Scientist: How does a binder grip a surface where greasy side chains lie beside small polar and acidic ones? That is the problem with this site on an anti-sigma factor antagonist from Actinomycetota.

The target reads: MGDGQGPAVLELEGEYDLDTVPEIDRFLRRTLGPLYHQDHLVIDLAGTTFVDSSFIAFLVRLASTLRARKRELLLVRPRGQVRKVFGIVGLANVVPVFETVEAARDSLTGGAVPVIPPAFAPAM

The starting minibinder, 94 residues long, reads: SKEERKEFIEYLNEADFRALAFQFGEIDEEKLKEALEKLKEKSEEVKESSEGDEKKNIKELIDLIEKILSEPSFKKVDPKDFEKLKKLRHKLAQ

Predicted starting complex, target first:
Amino acid sequence: MGDGQGPAVLELEGEYDLDTVPEIDRFLRRTLGPLYHQDHLVIDLAGTTFVDSSFIAFLVRLASTLRARKRELLLVRPRGQVRKVFGIVGLANVVPVFETVEAARDSLTGGAVPVIPPAFAPAM
Amino acid sequence: SKEERKEFIEYLNEADFRALAFQFGEIDEEKLKEALEKLKEKSEEVKESSEGDEKKNIKELIDLIEKILSEPSFKKVDPKDFEKLKKLRHKLAQ
Repeated sequence: MGDGQGPAVLELEGEYDLDTVPEIDRFLRRTLGPLYHQDHLVIDLAGTTFVDSSFIAFLVRLASTLRARKRELLLVRPRGQVRKVFGIVGLANVVPVFETVEAARDSLTGGAVPVIPPAFAPAM
Repeated sequence: SKEERKEFIEYLNEADFRALAFQFGEIDEEKLKEALEKLKEKSEEVKESSEGDEKKNIKELIDLIEKILSEPSFKKVDPKDFEKLKKLRHKLAQ
């Protein structure tokens, strides 16, 4: 899926809640296979306009599943309501959050530290 | 009013998110308590202008909040009650 040049990138558009979150897992299984959780995964949230607590729970559990296999879930470009929610729950302390896909990919190659201030800075 | 309902949904969303953060183990109980108390107060206000199934769901929400707040610690809260909060939020936010 990622053509061998980096992790797969899932672009999420629209609203994700109790009714629609299960579709993410089904989509990932269809496009990346049933073992998609055994490799790094980037989720791009630039087009995501609304999330609820079921989406956050899904992300945390997915990140935990990947981390058990020494892989990372990386989140990119939360905006608007999504960014506010991430702040409320302290999600950046649990799942790495980046301003660009490139920054997320760089984090996997061993210690690229952003020298450019990000628009969204994870909590220390 | 429409402003009251918008504000009510905002409080409902915040309480739901803080309950979730607490269930993942690392969020301040005081912030969850504050969110639930504010949600209860707002729920009482909007209940009086609500009707039918919405009013029934708001009454159920108030009862649930009182049950959760009655526990000596949120760690003692039945996980099904936090699930019920999530489900009520989904119904009421429709």

Colleague: Every structure and outcome here is computed, and none is measured. The binder's first helix lies against target Ser53, Ile56, Val60, Val85, Ile88 and Val89, while its fourth reaches target Leu18, Asp19 and Asp52.

Scientist: Take p.Asp16Ser + p.Phe17Leu + p.Leu20Phe + p.Arg89Gln. Binder Asp16 hydrogen-bonds to target Ser53, Phe17 touches target Asp52, Ser53, Val85 and Val89, Leu20 meets target Ser53 and Ile56, and Arg89 forms a salt bridge with target Asp52. Does this mutant bind more or less avidly?

Colleague: Less avidly, the predictions say, and no reliable binding arrangement emerges. Four contacts change together, so none can take the blame alone.

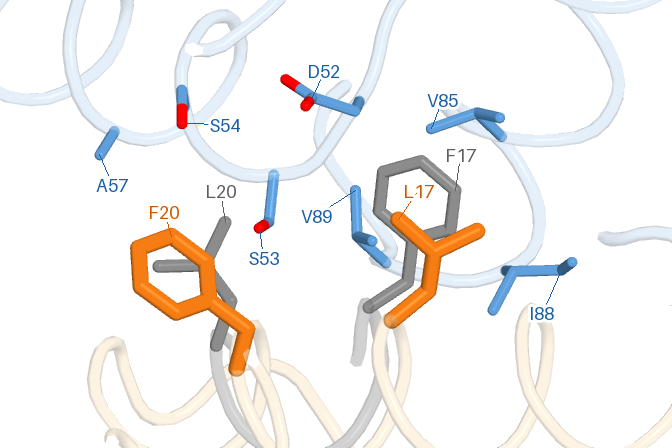
Binder p.Phe17Leu and p.Leu20Phe near target Ser53, Val85 and Val89, with old side chains gray, new ones orange and target residues blue. Dashes in these pictures mark polar contacts in a single prediction; the text counts only contacts that most of the models share.

Scientist: Binder Ala21 rests against target Val89. True or false: p.Ala21Ile costs some binding.

Colleague: True, binding is predicted to fall, and the placement becomes uncertain. Perhaps the space is too tight for branched isoleucine.

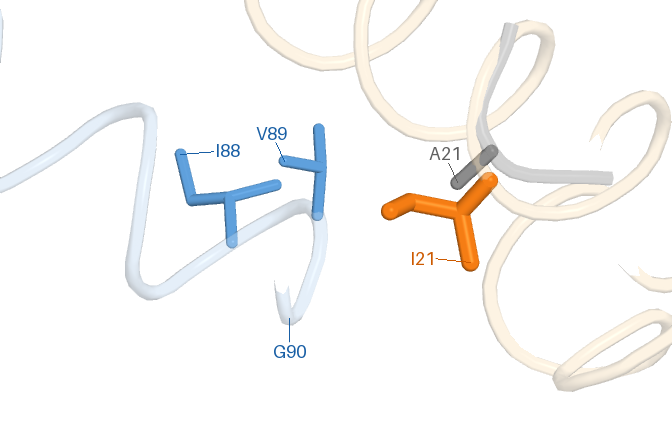
Binder p.Ala21Ile, overlaid on the earlier pose, beside target Ile88, Val89 and Gly90.

Scientist: Binder His90 touches target Leu18 and hydrogen-bonds to target Asp19. Does p.His90Glu bind less well than the current lead, still our starting design?

Colleague: Yes, less well in the model, with no dependable pose. Glutamate would bring negative charge to an acidic loop, which probably repels it.

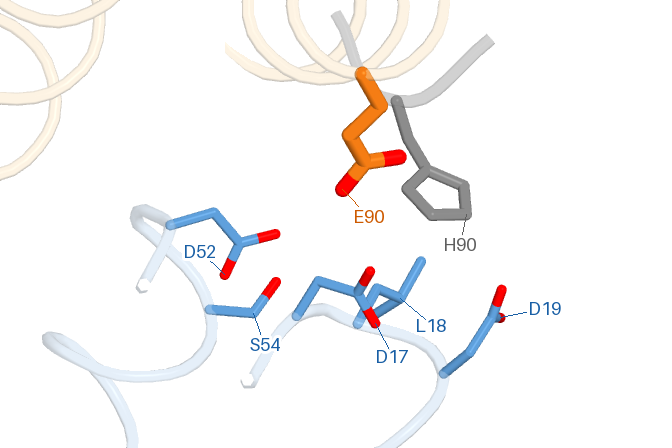
Binder p.His90Glu with target Asp17, Leu18, Asp19 and Asp52.

Scientist: Were the binder to carry p.Asp16Ala, replacing the hydrogen-bond partner of target Ser53, how would it fare?

Colleague: It is expected to bind worse, and its position is unresolved. Alanine's methyl group cannot accept a hydrogen bond, which may explain the loss.

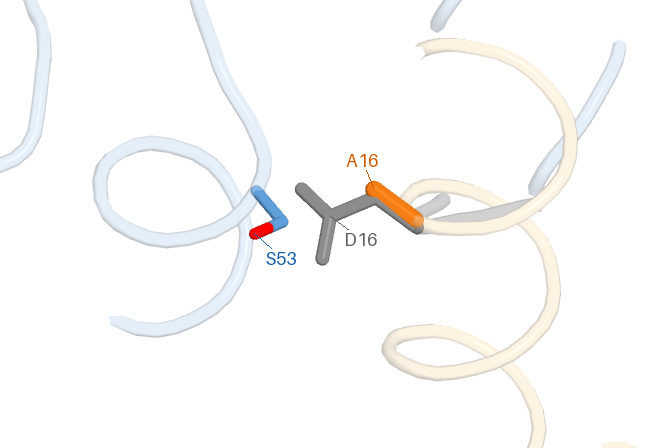
Binder p.Asp16Ala, overlaid on the earlier pose, opposite target Ser53.

Scientist: Binder Asn13 has no lasting contact, Phe24 touches target Val60, Lys86 grazes target Ser53 and Ser54, and Arg89 pairs with target Asp52. Tell me if p.Asn13Asp + p.Phe24Leu + p.Lys86Asn + p.Arg89Ile compromises binding.

Colleague: No, predicted binding is about the same, and the lead stays. Binder Leu24 still meets target Val60, while binder Asp13 and Ile89 make no steady contact. Binder Asn86 hydrogen-bonds to target Ser53, possibly offsetting the missing salt bridge.

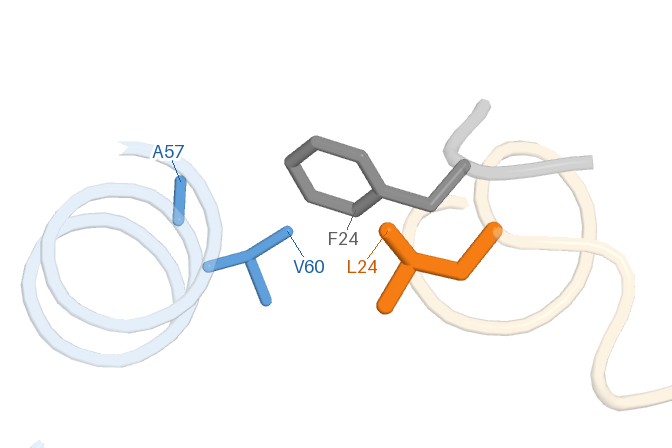
Binder p.Phe24Leu beside target Ala57 and Val60.

Scientist: If p.Asp16Thr goes in, again facing target Ser53, is the complex more or less stable?

Colleague: Less stable, as modelled, with no convincing pose. Threonine can hydrogen-bond, but its hydroxyl may lack the reach and charge of aspartate's carboxylate.

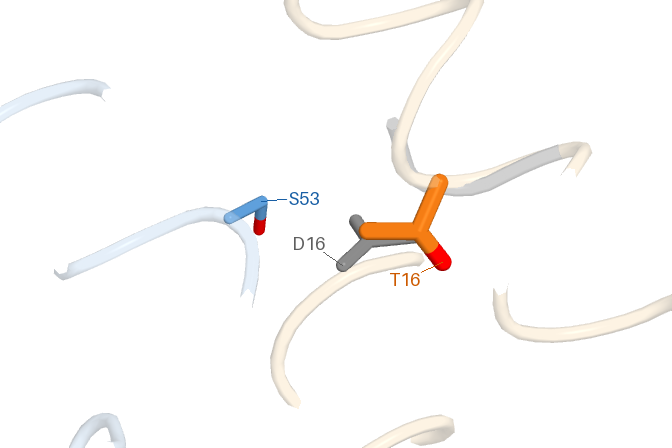
Binder p.Asp16Thr, overlaid on the earlier pose, opposite target Ser53.

Scientist: Binder Ile9 and Asn13 have no steady partners. Phe17 lies against target Asp52, Ser53, Val85 and Val89, and Leu20 against target Ser53 and Ile56. After p.Ile9Lys + p.Asn13Leu + p.Phe17Leu + p.Leu20Val, is binding more or less avid?

Colleague: Far more avid, by prediction, so all four carry into a new lead. Binder Lys9 stays clear, but Leu13 reaches target Asp52. Binder Leu17 trades target Asp52 for Ile88, and binder Val20 adds target Ala57. Binder Glu26 now meets target Val94, and binder Arg89 nestles against target Asp52. Smaller side chains may seat the helix better, though no substitution is isolated, and binder Leu17 also appears in the weaker first mutant.

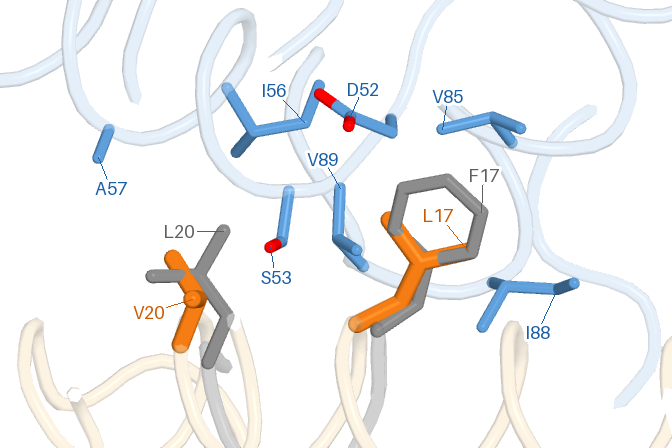
Binder p.Phe17Leu and p.Leu20Val among target Ser53, Ile56, Ala57, Val85, Ile88 and Val89.

Scientist: Binder Leu17 now touches target Ser53, Val85, Ile88 and Val89. True or false: p.Leu17Met costs binding.

Colleague: True, the model gives weaker binding. Methionine gains target Asp52 and Ile56 but leaves Ile88. Binder Lys86 gains target Ser53, while binder Leu13 and Arg89 lose their packing against target Asp52, and binder Arg18 loses target Ile88. Leucine's branched shape seems to fit better than a long, flexible chain.

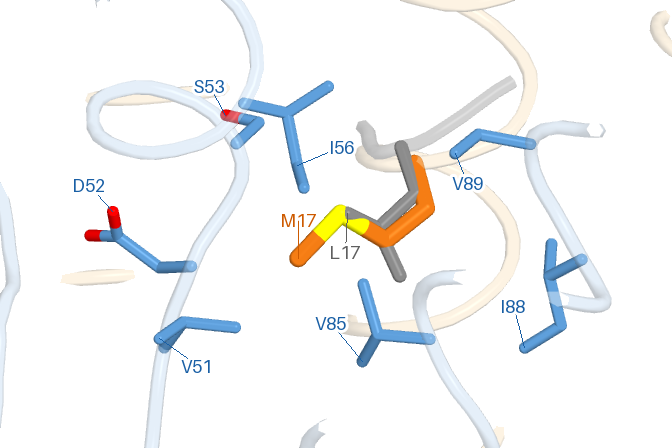
Binder p.Leu17Met with target Asp52, Ile56, Val85, Ile88 and Val89.

Scientist: Binder Arg18 touches target Ile88, Lys31 has no regular partner, Lys86 meets target Ser54, and Arg89 bridges to target Asp52. Does p.Arg18Trp + p.Lys31Gln + p.Lys86Glu + p.Arg89Met bind less well than the current lead?

Colleague: Yes, far less well in the prediction, with no trustworthy arrangement. Removing positive charges and adding a negative one plausibly suits this acidic edge poorly, although the bulky tryptophan could also contribute.

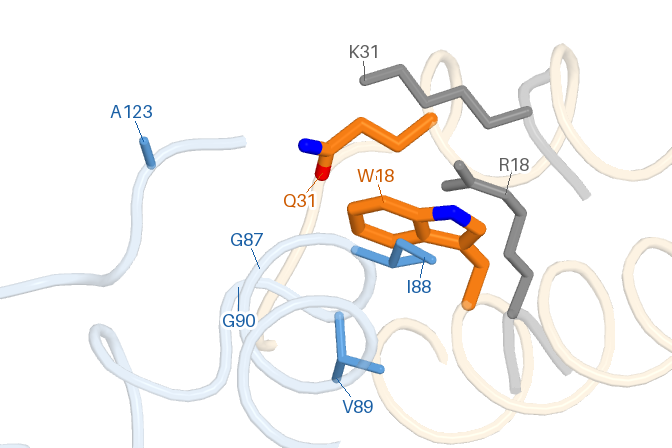
Binder p.Arg18Trp and p.Lys31Gln, shown with target Ile88, Val89 and Gly90.

Scientist: How would the binder fare with p.Lys86Met alone, changing the residue that touches target Ser54?

Colleague: Likely better, according to the model, and it becomes the current lead. Methionine contacts both target Ser53 and Ser54. It probably covers that surface without the cost of stripping water from a charged amine.

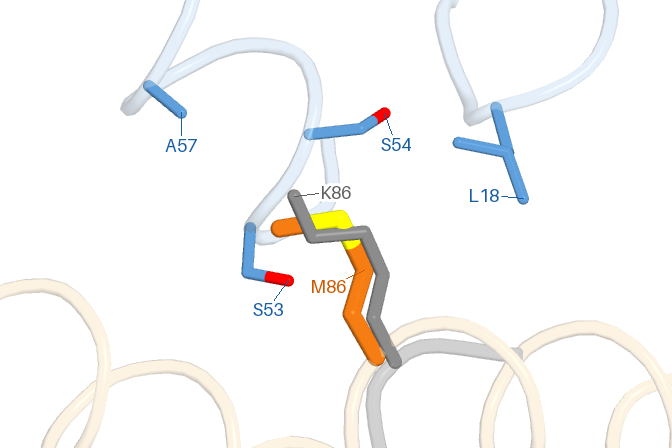
Binder p.Lys86Met near target Leu18, Ser53, Ser54 and Ala57.

Scientist: Binder Asp16 still hydrogen-bonds to target Ser53. Tell me if p.Asp16Ser compromises binding in this lead.

Colleague: Yes, predicted binding drops sharply. Serine only brushes target Ser53, and binder Arg18 loses target Ile88. Together with alanine and threonine, this suggests the position needs the carboxylate's reach and geometry.

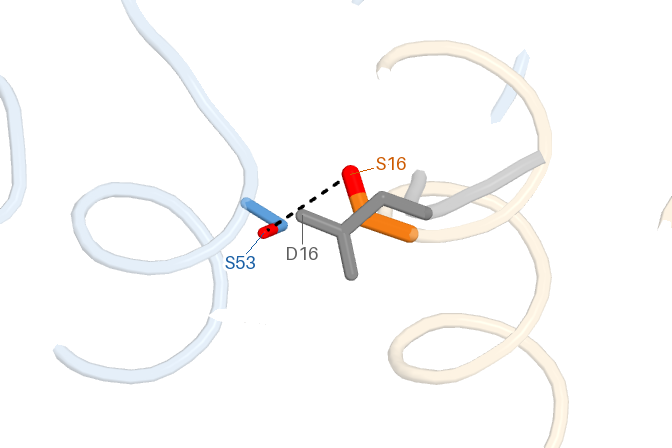
Binder p.Asp16Ser opposite target Ser53.

Scientist: Binder Leu17 sits among target Ser53, Val85, Ile88 and Val89. Val20 touches target Ser53 and Ile56, Met86 touches target Ser53 and Ser54, and Arg89 pairs with target Asp52. With p.Leu17Asn + p.Val20Ala + p.Met86Ser + p.Arg89Tyr, is the complex more or less stable?

Colleague: It is computed to be much less stable, and no clear pose forms. Three nonpolar contacts shrink or turn polar and a charge pair goes, so the causes can't be separated.

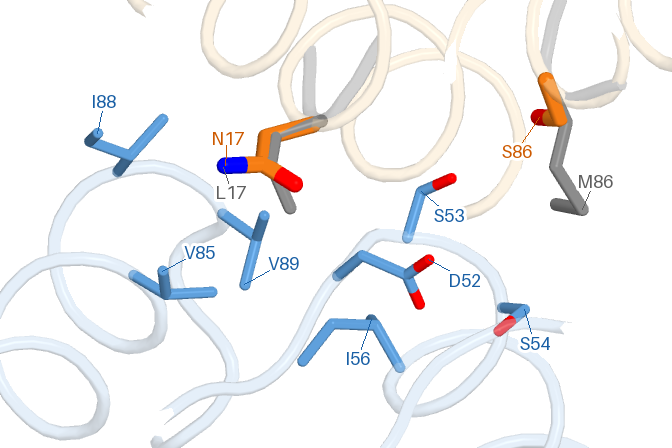
Binder p.Leu17Asn and p.Met86Ser, overlaid on the earlier pose, with target Ser53, Ser54, Val85 and Val89.

Scientist: Binder Leu13 touches target Phe50 and Asp52, Arg18 meets target Ile88, Ala21 meets target Val89, and Phe24 covers target Ile56, Val60 and Val94. After p.Leu13Gln + p.Arg18Ser + p.Ala21Ser + p.Phe24Met, does it bind more or less avidly?

Colleague: Less avidly, it seems from the model. Binder Gln13 and Ser18 lose steady contact, and binder Val20 leaves target Ser53. Binder Ser21 keeps target Val89 and hydrogen-bonds to its backbone, while binder Met24 meets target Val60, Val89, Leu91 and Val94. The new contacts apparently don't repay the lost ones.

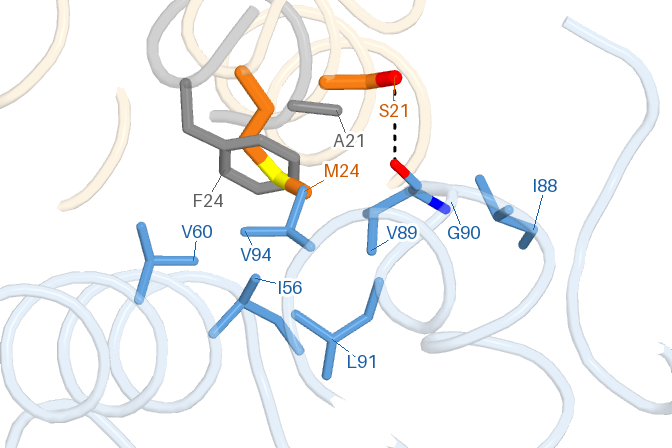
Binder p.Phe24Met and p.Ala21Ser with target Val60, Val89, Leu91 and Val94.

Scientist: True or false: p.Ala21Lys, at the binder position against target Val89, costs binding.

Colleague: True, and the predicted loss is large, with no settled placement. Like isoleucine, lysine may be too big here, and it also brings charge to a greasy patch.

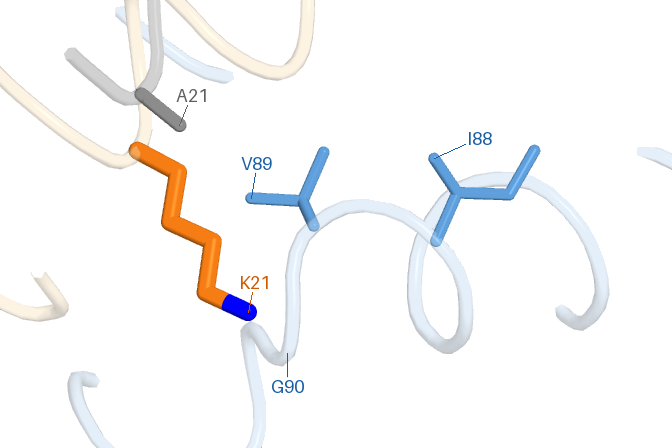
Binder p.Ala21Lys beside target Ile88, Val89 and Gly90.

Scientist: Binder Arg89 lies against target Asp52 and forms their salt bridge. Does p.Arg89Met bind less well than the current lead?

Colleague: Yes, it is predicted to bind far less well and has no reliable pose. Methionine keeps a long chain but no charge, so this lead probably depends on the ion pair. That dependence may vary with context, since the earlier mutant combining binder Ile89 and Asn86 holds level without it.

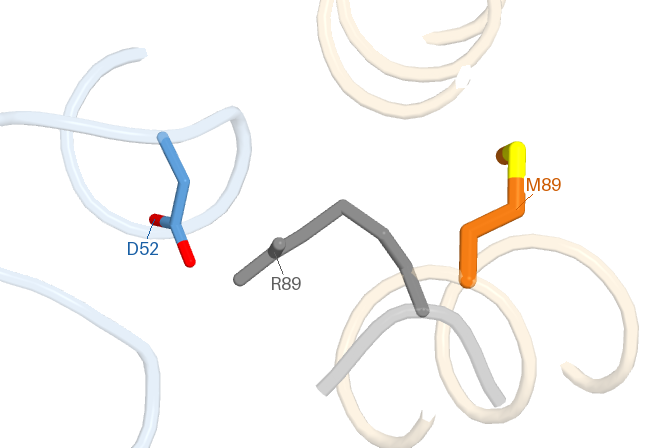
Binder p.Arg89Met opposite target Asp52.

Scientist: Were the binder to carry only p.Leu17Asn, amid target Ser53, Val85, Ile88 and Val89, how would it fare?

Colleague: Far worse than the current lead, the model suggests. Asparagine merely skims those three nonpolar residues, although binder Met86 gains target Leu18. The amide resembles leucine in outline, but presumably gives up water without finding polar partners.

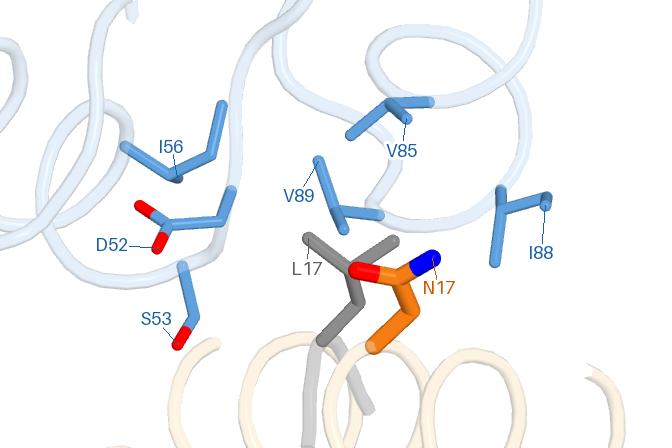
Binder p.Leu17Asn with target Ser53, Val85, Ile88 and Val89.

Scientist: Binder Arg18 touches target Ile88, Phe24 covers target Ile56, Val60 and Val94, Glu26 meets target Val94 from a loop, and Arg89 pairs with target Asp52. Tell me if p.Arg18Pro + p.Phe24Gly + p.Glu26Ser + p.Arg89Ser compromises binding.

Colleague: Yes, severely in the prediction, leaving the arrangement undefined. Proline and glycine tend to destabilize helices, and both packing and the salt bridge are stripped away. Any of these could contribute.

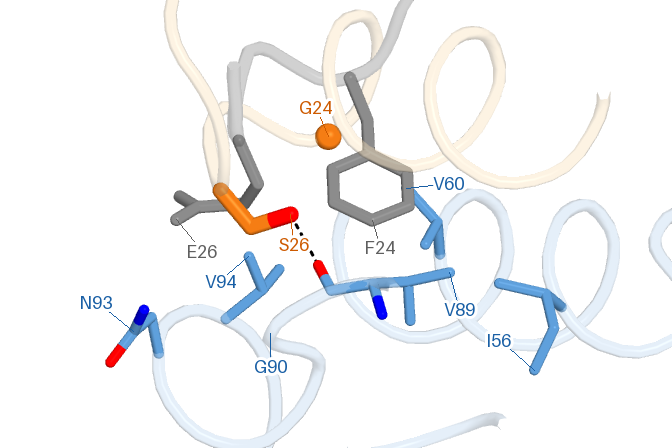
Binder p.Glu26Ser and p.Phe24Gly near target Ile56, Val60 and Val94.

Scientist: If p.Glu26Ile goes in alone, at that loop contact with target Val94, is the complex more or less stable?

Colleague: More stable, as computed, so it is kept. Isoleucine touches target Val89, Gly90 and Val94, likely extending the nonpolar interface where a carboxylate is poorly matched. Binder Glu14 takes over target Ile88 from binder Arg18, binder Phe24 gains target Arg61, and binder Met86 gains target Leu18.

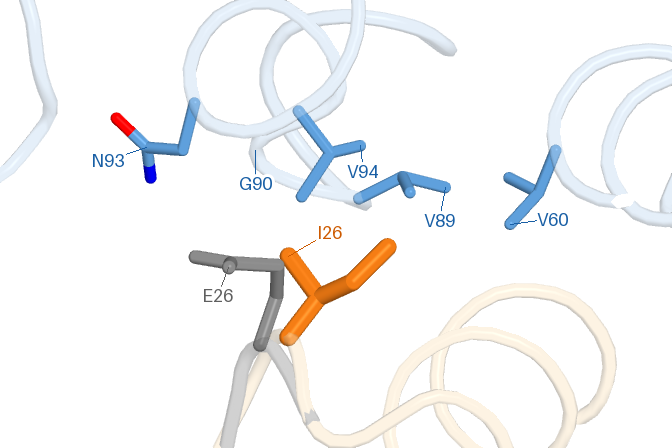
Binder p.Glu26Ile with target Val89, Gly90 and Val94.

Scientist: Which design comes out best overall?

Colleague: That one, carrying p.Ile9Lys + p.Asn13Leu + p.Phe17Leu + p.Leu20Val + p.Glu26Ile + p.Lys86Met. It is predicted to bind far better than the starting design, with a confidently modelled interface.

Its sequence is: SKEERKEFKEYLLEADLRAVAFQFGIIDEEKLKEALEKLKEKSEEVKESSEGDEKKNIKELIDLIEKILSEPSFKKVDPKDFEKLMKLRHKLAQ

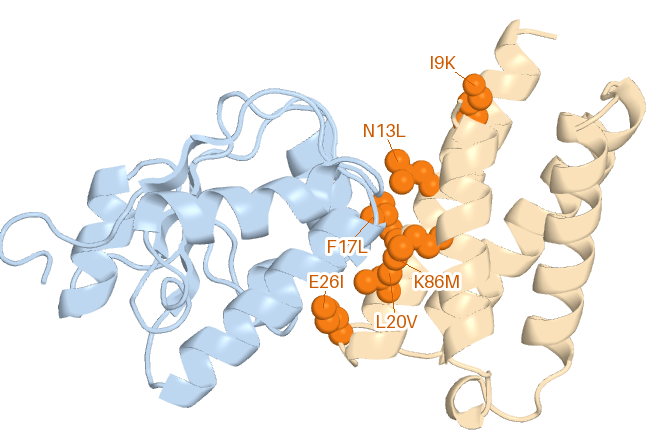
The final complex, with the target pale blue, the binder pale orange and side chains that differ from the start as orange spheres.

Scientist: So what does this target want from a binder?

Colleague: The predictions favor a closely fitted nonpolar center. Binder Leu17 sits against target Val85, Ile88 and Val89, with little Ala21 beside it and Ile26 extending the patch to target Val94. Binder Leu13, Val20 and Phe24 add packing, though their individual contributions aren't isolated, and uncharged Met86 covers target Leu18, Ser53 and Ser54.

Around that, they favor specific polar partners: binder Asp16 for target Ser53, binder Arg89 for target Asp52, and binder His90 for target Asp19. They argue against replacing binder Asp16 with a small neutral residue, putting asparagine or methionine at binder position 17, crowding position 21, removing this design's positive charge at position 89, or facing the target's acidic loop with an acid at binder position 90.